# Reshaping a minibinder against NusB

Our target was the transcription antitermination protein NusB from Betaproteobacteria: MKKSARRQSRELATQGLYQWLLSNASSGEIDAQLRGALGYDKADKELLEAILHGVIREHATLVEALTPSLDRPIEQLSPVERAVLLIATFELTHHVETPYRVIINEAVELAKTFGGSDGYKYVNGVLDKLAAKLRPAETQARRNG

We began with this 65-residue minibinder: MEKEFHVIAFYKEDNSYLLLIAKREGDKWVPFETMTIESKNEIGESDADEEAKKVAEEVVKELQQ

Computed backbone of the complex, before any changes:
Amino acid sequence: MKKSARRQSRELATQGLYQWLLSNASSGEIDAQLRGALGYDKADKELLEAILHGVIREHATLVEALTPSLDRPIEQLSPVERAVLLIATFELTHHVETPYRVIINEAVELAKTFGGSDGYKYVNGVLDKLAAKLRPAETQARRNG
Amino acid sequence: MEKEFHVIAFYKEDNSYLLLIAKREGDKWVPFETMTIESKNEIGESDADEEAKKVAEEVVKELQQ
């Protein structure tokens, strides 16, 4: 099954954030690395740039928003769990036209693609809680409808 | 008990994998190594994610010995 340009962008953002979380690499160094990755030419470049640079720029605010939904400090999550949760938190906050169910589904798929056997379940549980906080009108409408 | 290494592998057009390797030090994950390894087989685009995941799992097993 062919991967959408937007999913490709999220996968590349996961790669870049994994590297960024674990190093002192600049966003420019990460951008250069990603230009050589498989599927870069097929990605939605605008979405990739928005997510990658947005998460790096807003990291502290995103961690603050995400932390109440976690069962442990974010530094103790696997690097994949960290990256995927930060991407989803950014999109829940800023990509209001994207339904929260889509954002959660994409995060779960990223966790399946890059993570261990059960990491996606944790990601799903965290994001269910977070979406109720960041998208209350949307999640309340679902409960009532 | 807990994993000492975490690996992501990305399949590239030249039939190789980019490996991003982190090591656990205390309660943190830190960079360990970035490297490229050649694939033993040509991998179709539709299989690339699954095969990269298998490669990452094998690399973790080798590092944790």

The site was a largely helical face of NusB with adjoining loops, mixing aromatic, polar and charged side chains. All the structures here are models, so every effect on binding is a prediction and not a measurement.

Each variant was compared with the baseline, the best design up to that point. At first that was the starting binder, which had no reliable placement on NusB.

## 1. Y11F+W29F+E45D+S46P

Under Y11F+W29F+E45D+S46P, predicted affinity moved downward. Two strand aromatics lost their hydrogen-bonding groups, while the helix took a shorter acid and a proline. Neither design docked convincingly, so contacts offered no explanation.

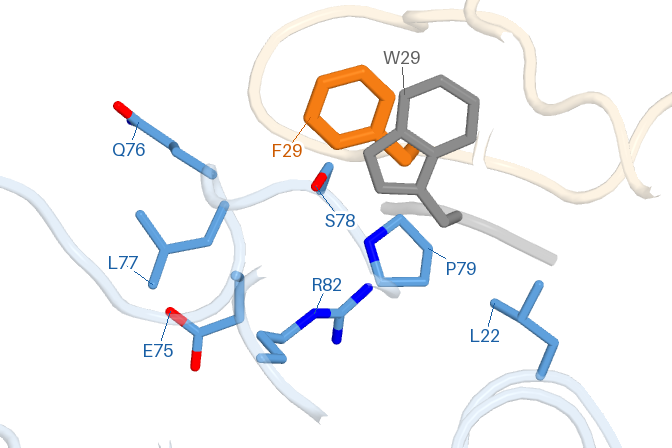
W29F near target S78 and P79, with the old side chain gray, the new one orange and target residues blue. Here and below, any dashes link polar atoms that lie close in one sampled model; the text goes by what most predictions agree on, which may be fewer bonds.

## 2. Y11W+L20I+A22V+K53R

In the models, Y11W+L20I+A22V+K53R appeared to compromise binding. Branched side chains like isoleucine and valine generally suit strands, but the binder's position stayed uncertain, and no single swap could be blamed.

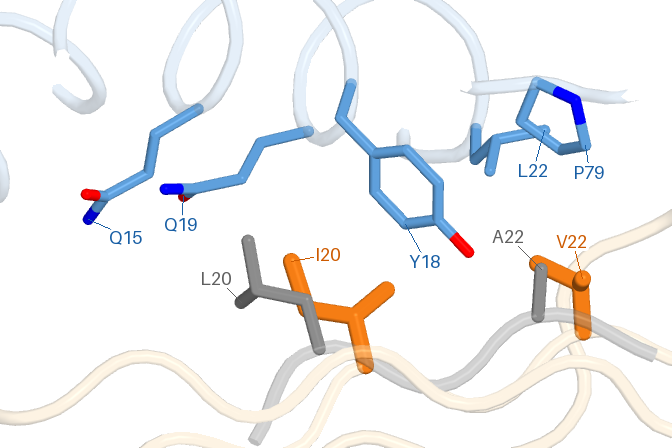
L20I and A22V near target Y18, Q19 and L22.

## 3. H6R+K28Q

Judged against the baseline, H6R+K28Q conferred diminished predicted binding. The first strand gained a positive charge and the third lost one, with no dependable interface to interpret.

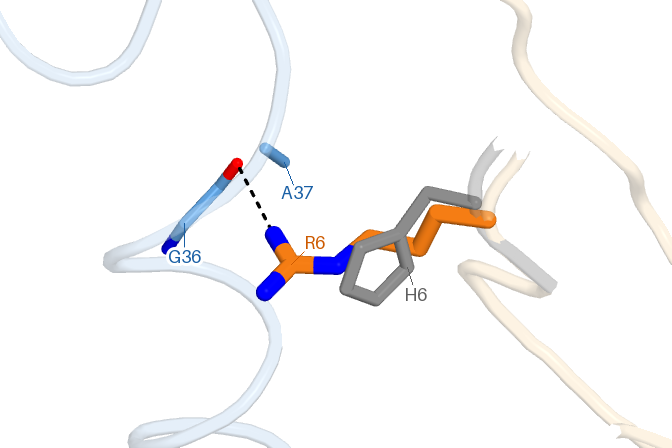
H6R near target G36 and A37, with the old binder overlaid on the new pose.

## 4. L18F

Carrying L18F, the binder was predicted to bind about as before. An aromatic ring in the second strand left the docking unresolved, and leucine stayed.

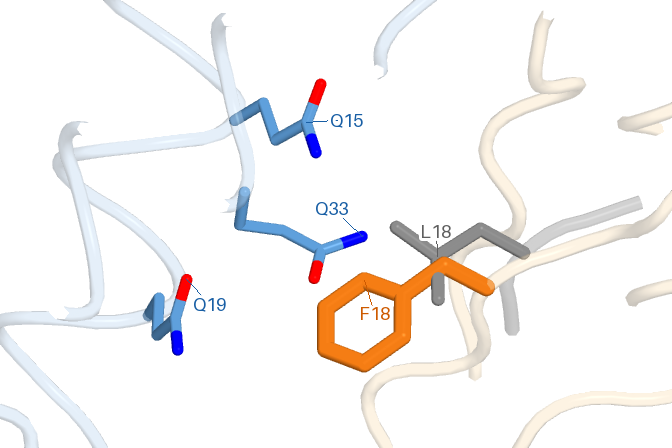
L18F near target Q15, Q19 and Q33.

## 5. H6R

Here H6R lowered predicted binding. So replacing this first-strand histidine with a long, charged arginine was unfavorable even without K28Q, though the uncertain pose could not tell us why.

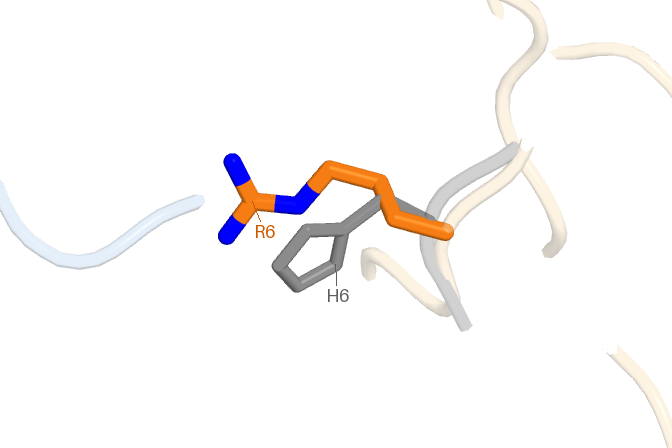
H6R, with the old binder overlaid on the new pose and no target residue close enough to draw.

## 6. V7M+F10L+E13V+D27G

Under V7M+F10L+E13V+D27G, modelled affinity fell. These swaps altered two hydrophobic residues in the first strand and removed two loop acids. No trustworthy contacts emerged to separate their effects.

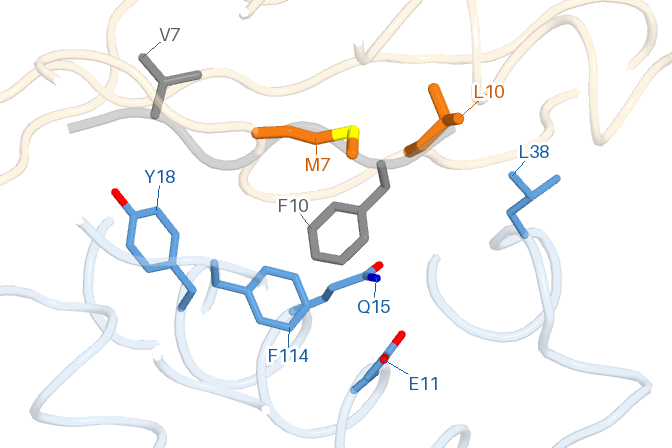
V7M and F10L near target Q15, Y18, L38 and F114.

## 7. E13W+L20V+A22M+A48M

By the calculations, E13W+L20V+A22M+A48M appeared to weaken binding. Hydrophobic bulk increased in a loop, the second strand and the helix, while position 20 shrank. The binder still had no clear resting place.

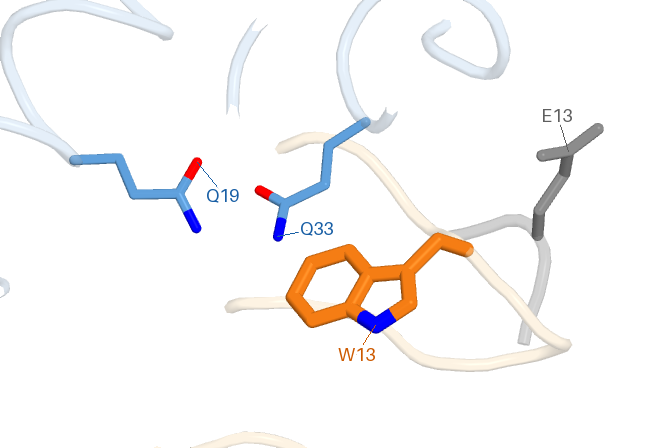
E13W near target Q19 and Q33, with the old binder overlaid on the new pose.

## 8. H6N

Against the baseline, H6N conferred essentially no change in predicted binding. Yet it did yield a credible pose. The new asparagine hydrogen-bonded to target Y18 through both backbone and side chain, and rested against Y18 and P79. A compact polar residue apparently fitted here, but the swap was not kept.

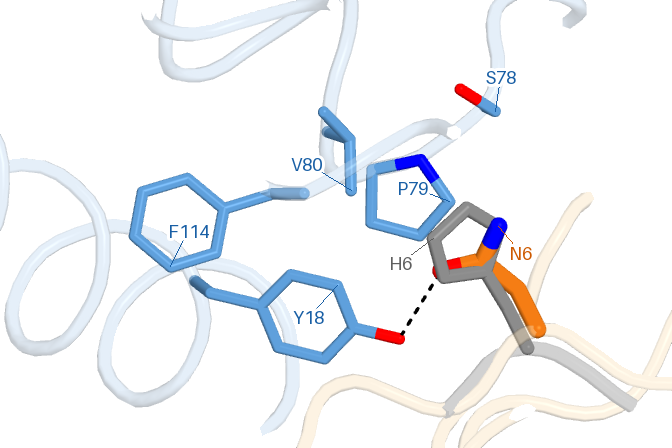
H6N near target Y18, P79 and V80.

## 9. P31G

With P31G, the binder was predicted to bind more readily. It now docked convincingly, and G31, in the third strand, made a backbone-to-backbone hydrogen bond with target L22. Proline lacks an amide hydrogen and restricts the chain, so glycine may have freed the strand to make that bond. This became the baseline.

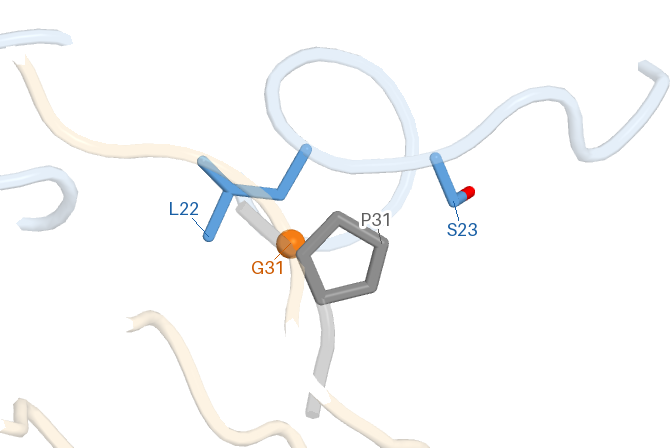
P31G near target L22 and S23.

## 10. D27S+E45T

Here D27S+E45T reduced predicted binding. The binder's loop residue D27 had touched target Q76, while its helix residue E45 lay against L38 and formed a salt bridge with K42. With both acids gone, the pose became unreliable. Losing the bridge was a plausible cause, but neither swap was tested alone.

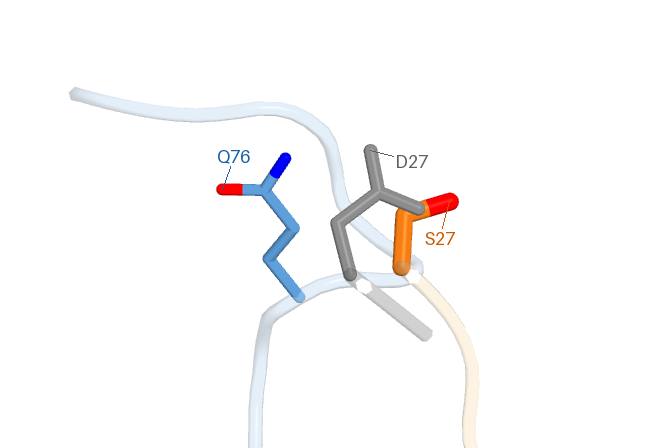
D27S near target Q76.

## 11. K53E

Under K53E, computed affinity dropped. From the binder's helix, K53 had hydrogen-bonded to the backbone of target K112. Glutamate cannot donate to a backbone carbonyl as lysine can, which may explain why the variant lost its defined placement.

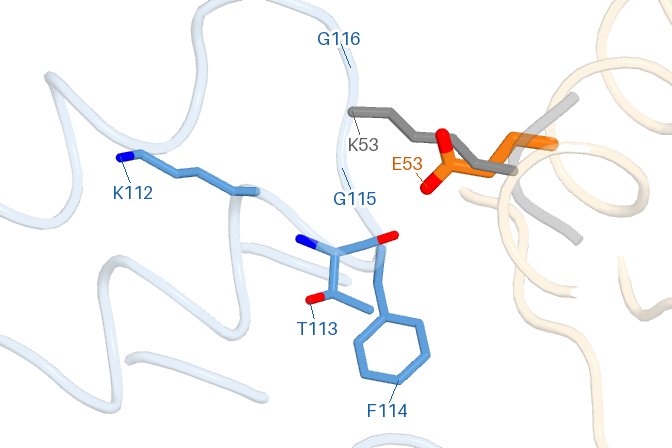
K53E near target K112 through G116, with the variant overlaid on the earlier design's pose.

## 12. E13L

In the models, E13L appeared to boost binding. The binder's loop glutamate had sat close to another acid, target D41. Leucine removed that likely repulsion, kept the backbone hydrogen bond with G36, and nestled against G36 as well as L38. Although the bond between binder G31 and target L22 dropped out, this became the baseline.

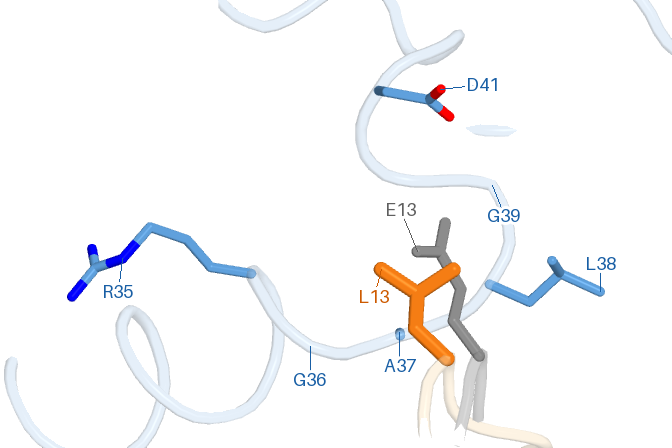
E13L near target G36, L38 and D41.

## 13. H6Q+I8V+L13I+L20A

Judged against the baseline, H6Q+I8V+L13I+L20A conferred greatly diminished predicted binding. Binder H6, I8 and L20 had all contacted target Y18, with H6 supplying hydrogen bonds, and L13 had met the G36 loop. The docking became uncertain. Disturbing three neighbors of one tyrosine together may have been too much.

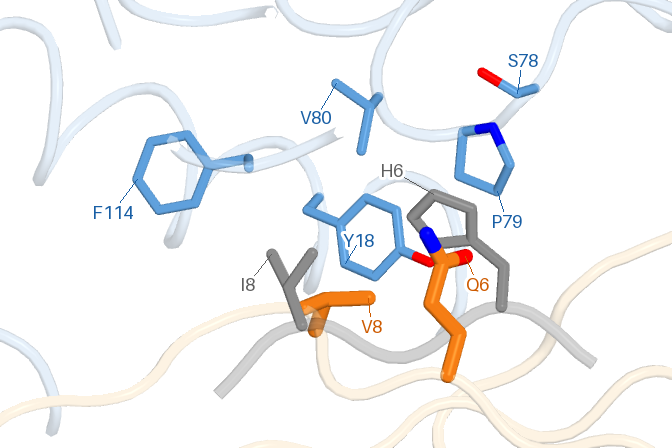
H6Q and I8V near target Y18, V80 and F114.

## 14. I8L

Carrying I8L, the binder was predicted to bind far less readily. Its first-strand isoleucine had lain against target Y18 and F114, and with leucine no reliable pose remained. The two side chains differ only in branching, suggesting that shape mattered in this baseline.

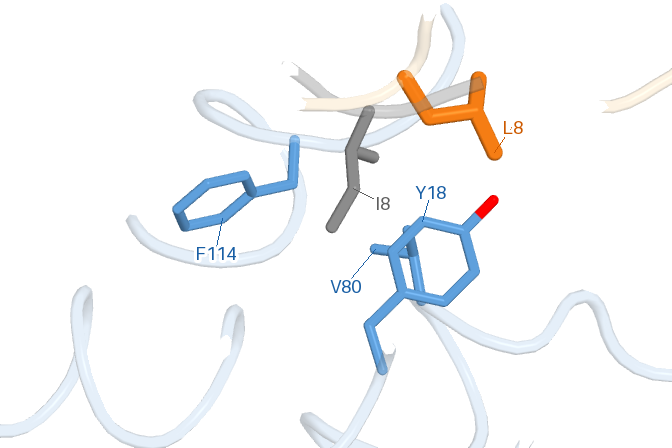
I8L near target Y18, V80 and F114.

## 15. Y11V+L13K+N41K+D49N

Here Y11V+L13K+N41K+D49N raised predicted binding sharply. V11 preserved the tyrosine's backbone bond and side-chain contact with target L38. K13 kept the backbone bond with G36, added a hydrogen bond to the backbone of R35, and formed a salt bridge with D41. The binder's position 41 made no steady contact before or after.

In the helix, D49 had bridged to target K3 but sat near the like-charged E11. Asparagine gave up that bridge and hydrogen-bonded to E11, still touching T113. Elsewhere, binder W29 lost a backbone bond with target E75.

Better matching to two target acids probably helped, though no swap was isolated. All four entered the baseline.

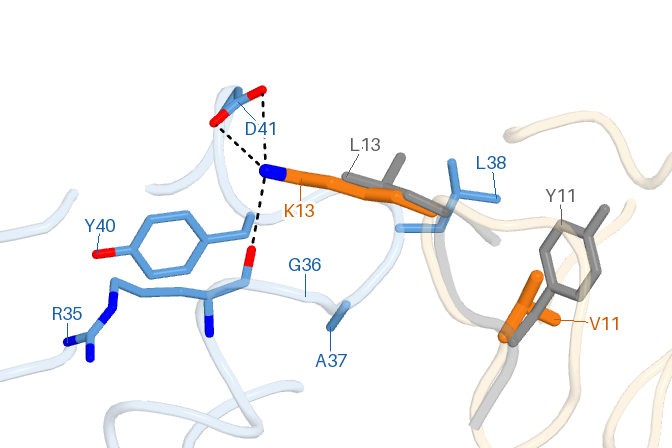
L13K and Y11V near target R35, G36, L38 and D41.

## 16. H6L

Under H6L, predicted affinity declined. Leucine retained the backbone hydrogen bond to target Y18 and the contact with P79, but lost histidine's side-chain hydrogen bond and its close fit against Y18 and V80. A new backbone bond from binder L20 to Y18 did not compensate. Together with the arginine and asparagine results, this suggested a preference for a compact hydrogen-bonding side chain.

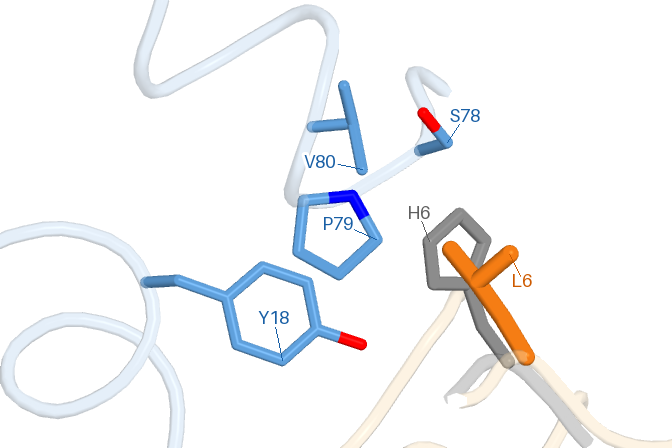
H6L near target Y18, P79 and V80.

## 17. I8L+F10Y

By the calculations, I8L+F10Y appeared to strengthen binding. L8 kept the contacts with target Y18 and F114 and also reached Q15. Its strand neighbor Y10 stayed against Q15 but exchanged F114 for A37. Both swaps joined the baseline.

Remember that I8L alone had sharply lowered predicted binding in variant 14. The tyrosine, the intervening swaps, or both may have accommodated it, so we could not credit either new residue separately.

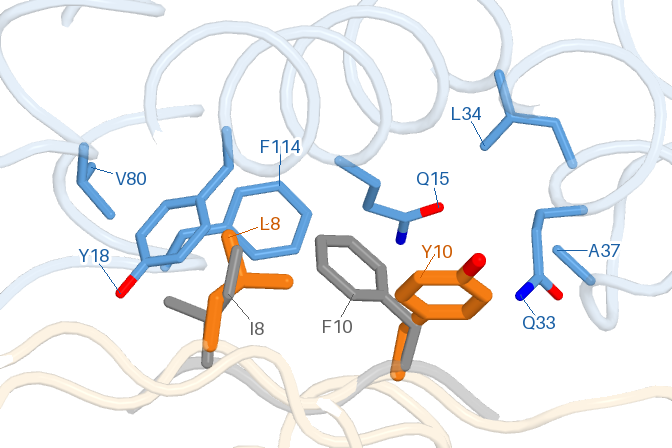
I8L and F10Y near target Q15, Y18, A37 and F114.

## 18. W29I

Against the baseline, W29I conferred much weaker predicted binding. The third-strand tryptophan had leaned on target S78 and P79, and with isoleucine the binder could no longer be placed reliably. Aromatic rings often stack well on proline, and a smaller aliphatic side chain probably could not replace that broad surface.

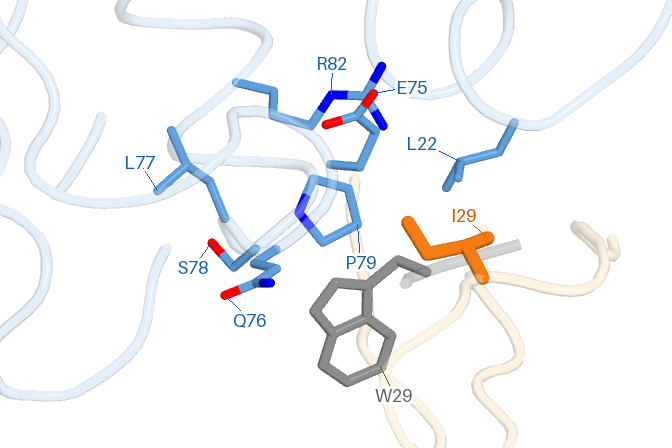
W29I near target S78 and P79, with the variant overlaid on the earlier design's pose.

## What NusB asks of a binder

The best design overall was variant 17: MEKEFHVLAYVKKDNSYLLLIAKREGDKWVGFETMTIESKKEIGESDANEEAKKVAEEVVKELQQ

It carried I8L+F10Y+Y11V+L13K+N41K+D49N on top of P31G, with position 13 having started as glutamate. Its interface was confidently modelled, including the restored bond from G31 to target L22, and its predicted binding was far better than the starting binder's.

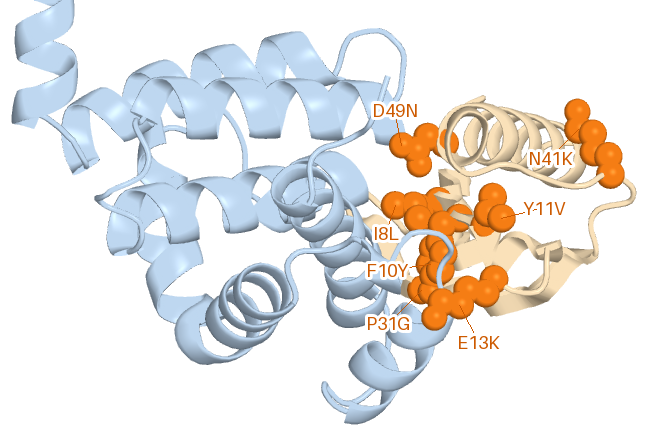
The final complex, with NusB pale blue, the binder pale orange and side chains that differ from the start as orange spheres.

The predictions favored surrounding target Y18 with a compact hydrogen-bonding residue at binder position 6 and hydrophobic side chains at 8 and 20. Leucine at 8 was favored only in the later design, alongside Y10. They also favored tryptophan at 29 against target P79, glycine at 31 beside L22, and backbone bonds from 11 and 13 to L38 and G36.

Around that core, the preferred design matched the target's polar groups: lysine at 13 for D41, glutamate at 45 for K42, asparagine at 49 for E11, and lysine at 53 for the backbone of K112 and G115. The models argued against acids at 13 and 53, and possibly 49, as well as proline at 31, arginine or leucine at 6, and giving up the large aromatic ring at 29.